# Side-chain substitutions in a minibinder against UPF0303 protein AT03_09595

The target was UPF0303 protein AT03_09595: MNTEDELALLAAEEASLQFSSFNTDTAWEIGSELKAEAERRGVAVSIDIQLAGHTLFHYAMRGTSPDNAEWIRRKRNVVNRFHKSSYAIGLRLQQRNSTLEERYGLGLNDYAAHGGCFPLIIKDTGCVGTITVSGAPQLDDHQIVTTVISRFLKLTAR

Starting binder: MKKEISKELLEILKKFWPNVKRVEVLEAKKEEKLNIFEALAEIDGQKERVRVFKVEKSGKVLVFAIKLN

This is the structural model for those sequences.
């Protein structure tokens, strides 16, 4: 019951946070702002932006480790599979009292239904990539990404 | 439309735009368990139309805000 309310909010995020276009300059701007937002929050994260499997931005803040890059890969695999944020998939599994393995046959070595990866959505096209953060608690990882995208789209849509 | 709602929205919007001022609620509605507000707010000297989504659950509040147009 309570997770249904959170899932409704996450659906609104995905319906709203869609780009009109996305290129390497966009990735630089968003990636740079993700680092700045993590700094403002006092957390150390690794950041990754991929478009159609091509890494356009990757940055490991001081204090992160190679384990953060593995978390990024595993979160990204969930988003590429379902075209929904890794936080939303985790909540849906929790709502159904299930796991990635039980419901989908997906192993935890390669998949993490854990907040921090958001689908890179082109308006009227769909999910074409991923924007991922790893290093803070999962809701914070998720919100760093969505907050930065929301601020960016405001600038672009203005 | 209550002044308390405008104060709450101002605090929410500051998480997204720290320089936000003066919030005037235009519409408030509830779709299922999602509270949705449309408002006018002054952001960086410009009057902006915004939409705020809010979910409240057992002492926990989740929020999301966007600029319209």
């Amino acid at each position: 019951m309570n997770t249904e309310d959170e899932l409704a909010l996450l659906a609104a995020e995905e319906a709203s946070l869609q780009f009109s276009s996305f290129n390497t300059d966009t990735a630089w701007e968003i990636g740079s702002e993700l680092k700045a937002e993590a700094e403002r929050r006092g957390v150390a994260v690794s950041i990754d932006i991929q478009l159609a499997g091509h890494t356009l931005f990757h940055y490991a803040m001081r204090g992160t480790s190679p384990d953060n890059a593995e978390w990024i890969r595993r979160k990204r695999n969930v988003v590429n599979r379902f075209h929904k944020s890794s936080y939303a998939i985790g909540l849906r599994l929790q709502q159904r009292n299930s796991t990635l393995e039980e419901r989908y046959g997906l192993g935890l070595n390669d998949y993490a239904a854990h907040g921090g990866c958001f689908p890179l959505i082109i308006k009227d096209t769909g999910c074409v990539g991923t924007i991922t953060v790893s290093g803070a608690p999962q809701l914070d990882d998720h919100q760093i990404v969505t907050t930065v995208i929301s601020r960016f789209l405001k600038l672009t849509a203005r | 439309m209550k002044k308390e709602i405008s104060k709450e929205l101002l605090e929410i919007l500051k998480k997204f735009w720290p320089n936000v001022k003066r919030v005037e609620v235009l519409e408030a509605k509830k779709e299922e368990k999602l509270n949705i507000f449309e408002a006018l707010a002054e952001i960086d000297g410009q009057k902006e139309r915004v939409r705020v989504f809010k979910v409240e659950k057992s002492g926990k509040v989740l929020v999301f805000a966007i600029k319209l147009n």

All structures and binding outcomes described here were computed rather than measured.

## The binder's sheet and neighboring loop

With valine in place of binder Leu62 and asparagine in place of Phe64, predicted affinity fell far below that of the parent sequence (the best design so far, here the starting one). On strand 4, Leu62 had touched target Glu6, while Phe64 had covered target Leu9, Glu13, Ser16 and Leu17. No reliable pose emerged, perhaps because smaller side chains, one of them polar, covered this helical surface poorly.

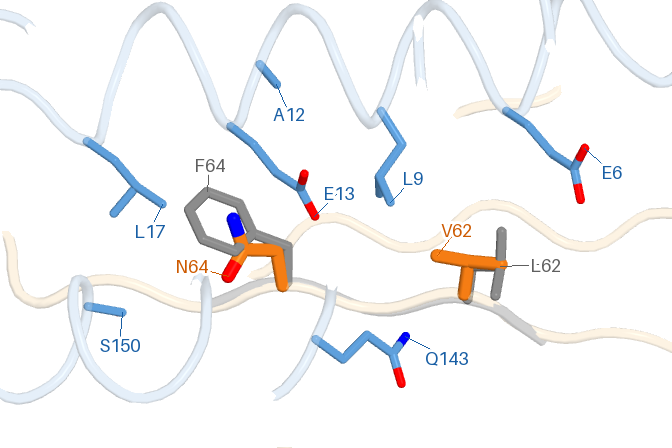
Asparagine in place of Phe64 and valine in place of Leu62, overlaid on the parent pose near target Glu6, Leu9 and Leu17, with old side chains gray, new ones orange and target residues blue. Dashes in these pictures mark polar contacts in a single prediction; the text counts only contacts that most of the models share.

Judged against the parent sequence, isoleucine in place of Phe53 and threonine in place of Lys67 greatly diminished predicted binding. Phe53, on strand 3, had rested against target Ala12, and Lys67 against target Lys154. The variant's placement was uncertain, and either shortened side chain could have been responsible.

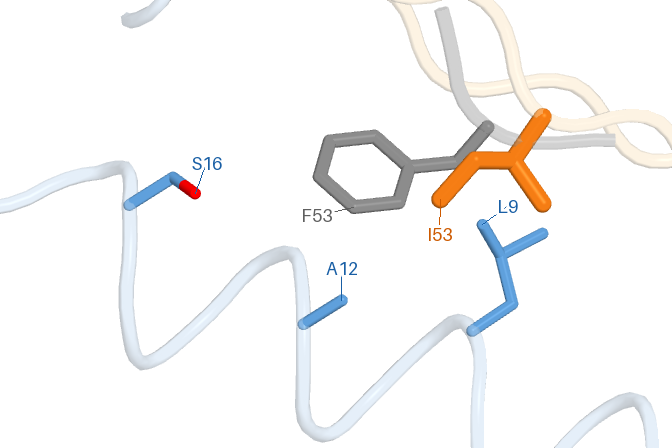
Isoleucine in place of Phe53, near target Leu9, Ala12 and Ser16.

Histidine in place of Lys33 and glutamate in place of Lys67 made the design bind far worse in the prediction. Loop residue Lys33 had lain against target Asp5, so losing its charge may have hurt. Glu67 might have been expected to attract target Lys154, yet the pair gave no dependable complex.

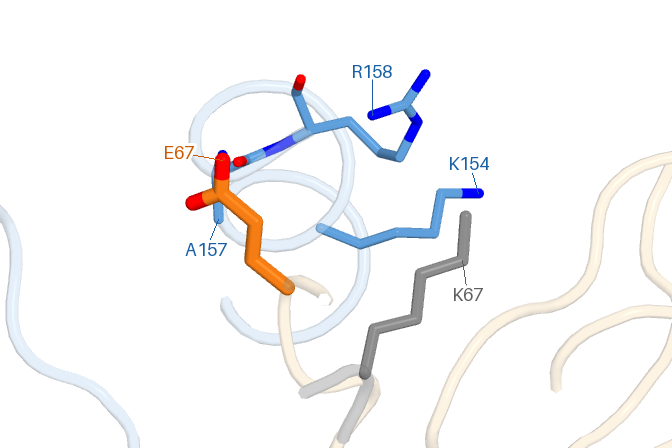
Glutamate in place of Lys67, overlaid on the parent pose near target Lys154, Ala157 and Arg158.

## Helix 1 and strands 3 and 4

With tyrosine in place of Phe16 and aspartate in place of Lys57, affinity was estimated to be higher than the parent sequence's, and both were carried forward. In helix 1, Tyr16 preserved the packing against target Thr147 and Ser150 and the backbone hydrogen bond to target Arg151. Position 57 traded a salt bridge with target Glu6 for contact with target Met1 and a hydrogen bond to the backbone of target Asn2, despite approaching the like charge of target Asp5. Binder Leu62 also reached target Leu9. Neither substitution could be credited alone.

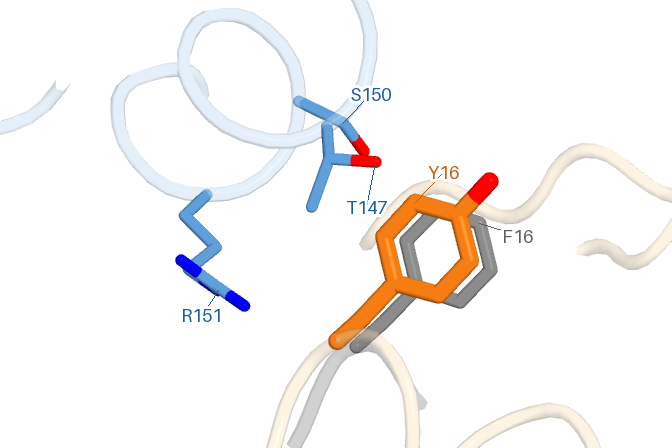
Tyrosine in place of Phe16, near target Thr147, Ser150 and Arg151.

With tyrosine in place of Phe53, predicted affinity climbed, and this variant became the parent sequence. The ring kept target Ala12 and added target Leu9, suggesting a fuller fit against the helix. Binder Lys33 gained a backbone hydrogen bond to target Asp5, and Val55 gained contact with target Glu6. Binder Val55 and Asp57 left target Met1, and Asp57 no longer sat near the like charge of target Asp5.

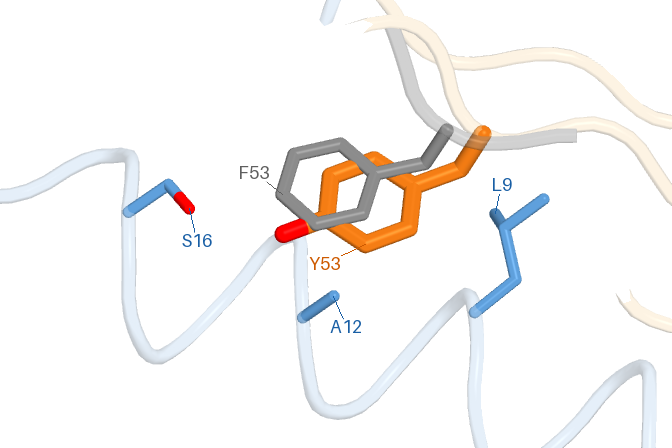
Tyrosine in place of Phe53, near target Leu9, Ala12 and Ser16.

Compared with this parent sequence, lysine in place of Asp57 and glutamate in place of Ile66 sharply reduced modelled binding. Asp57 had by then only grazed target Asn2, whereas Ile66 had sat against target Ser16. Putting a charge at that packing site may explain the lack of a credible pose, although this step did not isolate it.

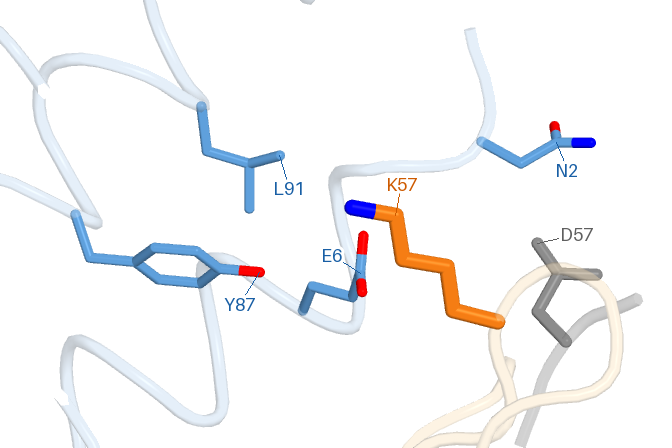
Lysine in place of Asp57, overlaid on the parent pose near target Asn2, Glu6 and Tyr87.

## Around target Asp5 and Leu9

Tyrosine in place of both Lys33 and Val63 was predicted to make the design bind much worse. Tyr33 spread over target Glu4, Asp5 and Ala8 but lost the backbone hydrogen bond, while Tyr63 only brushed target Leu9. Binder Tyr53 also lost its contact with that leucine. The added aromatic surface apparently did not compensate.

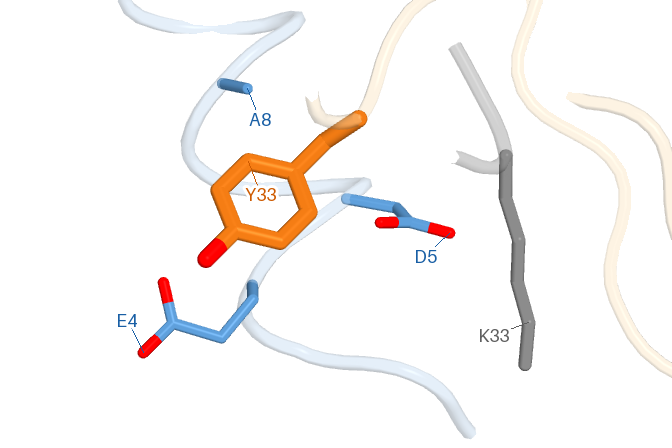
Tyrosine in place of Lys33, with the parent overlaid on the new pose near target Glu4, Asp5 and Ala8.

The variant with isoleucine in place of Leu34 and histidine in place of Leu62 had an estimated affinity far below the parent sequence's. Ile34, on strand 2, added target Ala8, and His62 retained its packing while hydrogen-bonding to target Glu6 and Glu13. However, binder Phe64 lost target Leu9, Val55 lost target Glu6, and Lys33 lost its backbone hydrogen bond. The new contacts may have come at the expense of the surrounding fit.

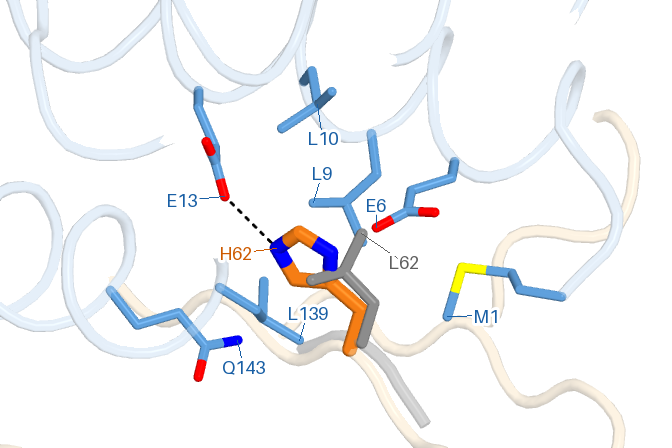
Histidine in place of Leu62, near target Glu6, Leu9, Leu10 and Glu13.

With arginine in place of Leu34, computed affinity dropped steeply. Leu34 had leaned on target Leu9, and the variant could not be placed with confidence. A long, charged side chain probably suited this nonpolar contact poorly.

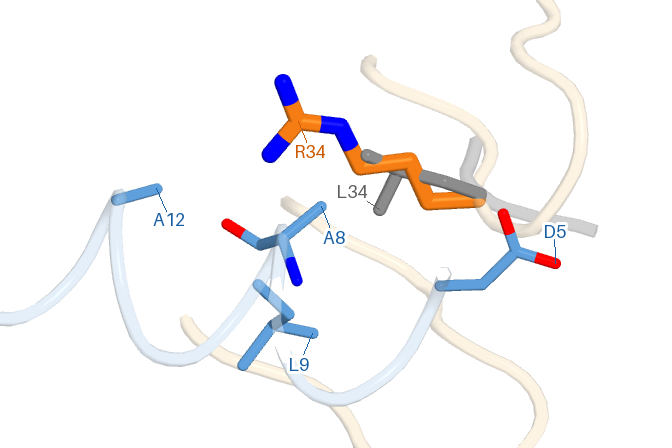
Arginine in place of Leu34, overlaid on the parent pose near target Asp5, Ala8 and Leu9.

Relative to the parent sequence, tryptophan in place of Val55 and aspartate in place of Lys67 gave much weaker predicted binding. Val55 had nestled among target Asp5, Glu6 and Leu9, while Lys67 had scarcely reached target Leu155. No convincing pose remained, which could reflect crowding by the indole ring, the charge reversal, or both.

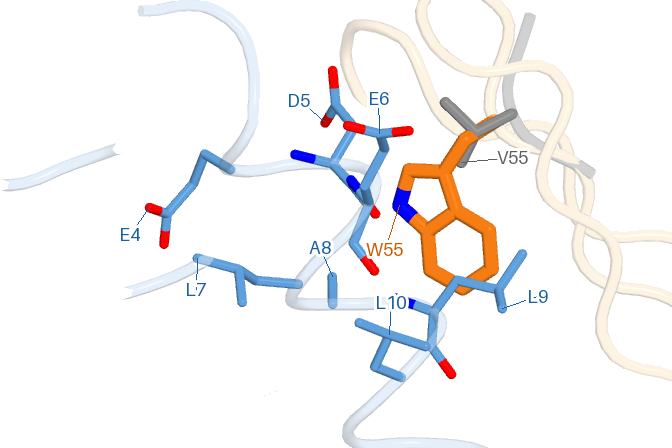
Tryptophan in place of Val55, overlaid on the parent pose near target Asp5, Glu6 and Leu9.

## The target's C-terminal region and the binder's periphery

Methionine in place of Ala65 made the design a far poorer binder in the model. This strand 4 alanine had hydrogen-bonded through its backbone to target Ser150, a contact that did not explain why the pose became uncertain. The larger side chain may have disturbed the binder's own packing.

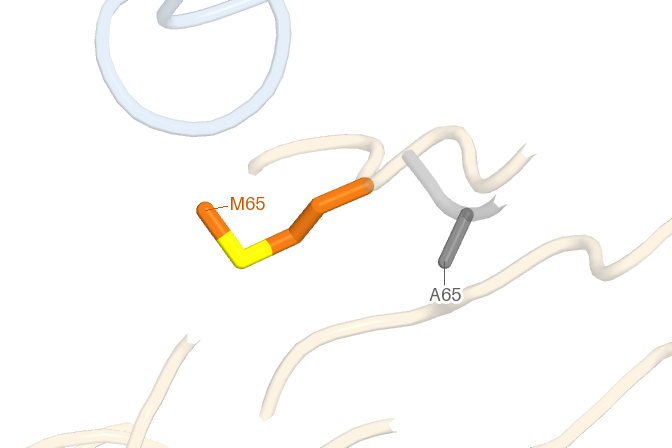
Methionine in place of Ala65, overlaid on the parent pose, with no target residue close enough to draw.

Affinity with lysine in place of Tyr16 was estimated to be far lower than that of the parent sequence. Both phenylalanine and tyrosine had lain against target Thr147 and Ser150, whereas lysine yielded no trustworthy complex. It likely lacked the broad surface needed, and its charge may have been unfavorable near target Arg151.

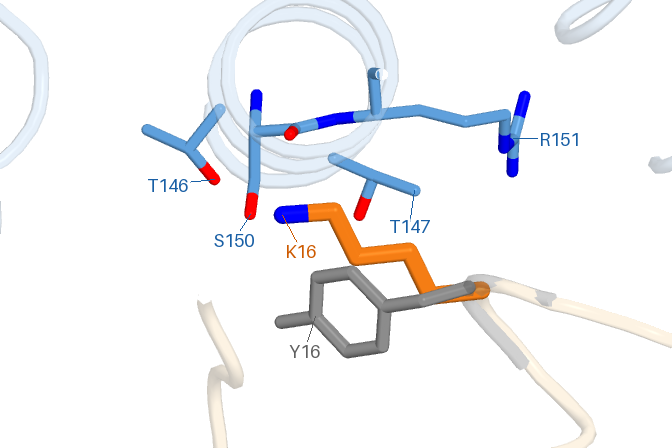
Lysine in place of Tyr16, overlaid on the parent pose near target Thr147, Ser150 and Arg151.

With tyrosine in place of Phe37, predicted affinity was roughly preserved. Neither ring made a consistent target contact from this strand 2 position, so the hydroxyl presumably had little to offer. The substitution was not kept.

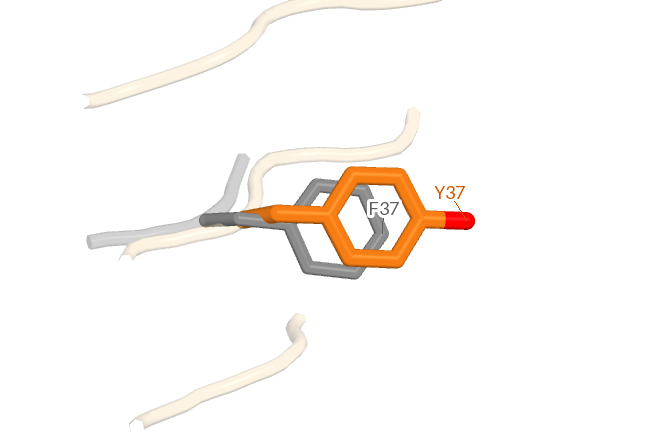
Tyrosine in place of Phe37, with no target residue close enough to draw.

Judged against the parent sequence, glycine in place of Glu32 and arginine in place of Lys67 improved predicted binding, and both were kept. Where Lys67 had only skimmed target Leu155, Arg67 formed a backbone-to-backbone hydrogen bond with it. Arg67 also hydrogen-bonded to the backbone of target Arg151 and lay against target Lys154 despite their like charges. Loop position 32 remained in marginal contact with target Asp5. Arginine's hydrogen bonds offered a plausible explanation, but glycine may also have contributed.

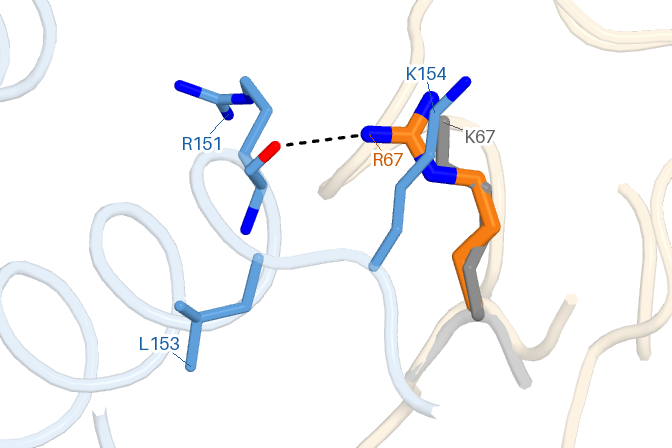
Arginine in place of Lys67, near target Arg151, Leu153 and Lys154.

## Strand 4 and the flanking contacts

Tyrosine in place of Glu48 and alanine in place of Leu62 were predicted to make binding far weaker. Glu48, on strand 3, had formed a salt bridge with target Lys154, and Leu62 had covered target Glu6, Leu9 and Leu10. This step removed both a charge pair and nonpolar bulk, and either loss might account for the unresolved binding mode.

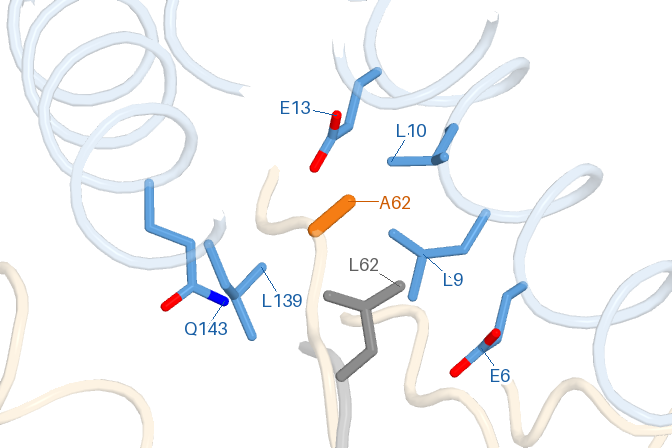
Alanine in place of Leu62, overlaid on the parent pose near target Glu6, Leu9 and Leu10.

With methionine in place of Tyr16 and leucine in place of Phe64, estimated affinity was much lower than the parent sequence's. Tyr16 had covered target Thr147 and Ser150, and Phe64 had spanned target Leu9, Ala12, Glu13, Ser16 and Leu17. Both replacements were hydrophobic, yet no firm pose emerged, suggesting that ring shape or size mattered at one or both sites.

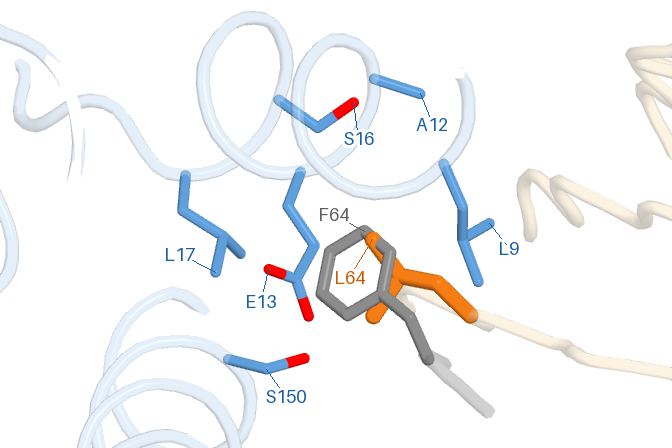
Leucine in place of Phe64, near target Leu9, Ala12, Glu13, Ser16 and Leu17.

With serine in place of Val63, predicted affinity fell. Val63 had only lightly touched target Leu9, Glu13 and Gln143, and Ser63 grazed just the leucine. Binder Tyr53 lost target Leu9, Val55 lost target Glu6, and Lys33 lost its backbone hydrogen bond. Valine favors strands and may have supported the sheet's shape, which would also fit the earlier variant carrying Tyr63.

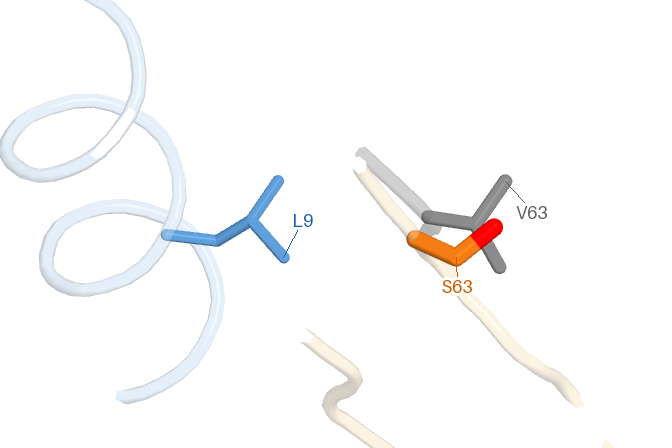
Serine in place of Val63, near target Leu9.

## The whole interface

The best design carried Tyr16, Gly32, Tyr53, Asp57 and Arg67. Its interface was modelled with confidence, and its predicted binding was far better than the starting binder's.

Final binder: MKKEISKELLEILKKYWPNVKRVEVLEAKKEGKLNIFEALAEIDGQKERVRVYKVEDSGKVLVFAIRLN

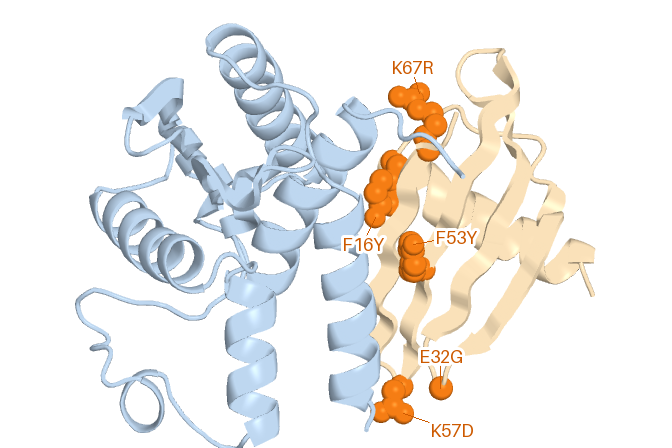
The final complex, with the target pale blue, the binder pale orange and side chains that differ from the start as orange spheres.

The predictions favored a largely nonpolar sheet face against the target helix around Leu9 and Ala12: aromatic rings at binder positions 53 and 64, leucines at 34 and 62, and a compact valine at 55. Toward the target's C-terminus, they favored an aromatic residue at binder position 16, a small Ala65 with its backbone bonded to target Ser150, and Arg67 reaching the target backbone. Salt bridges from binder Glu48 to target Lys154 and from binder Lys60 to target Glu6 flanked this packing. Several of these preferences rested on paired substitutions and remained tentative.

Single substitutions argued against arginine at binder position 34, lysine at 16, methionine at 65 and serine at 63. More broadly, the predictions favored new hydrogen bonds and aromatic surface only when the existing packing around target Leu9 survived.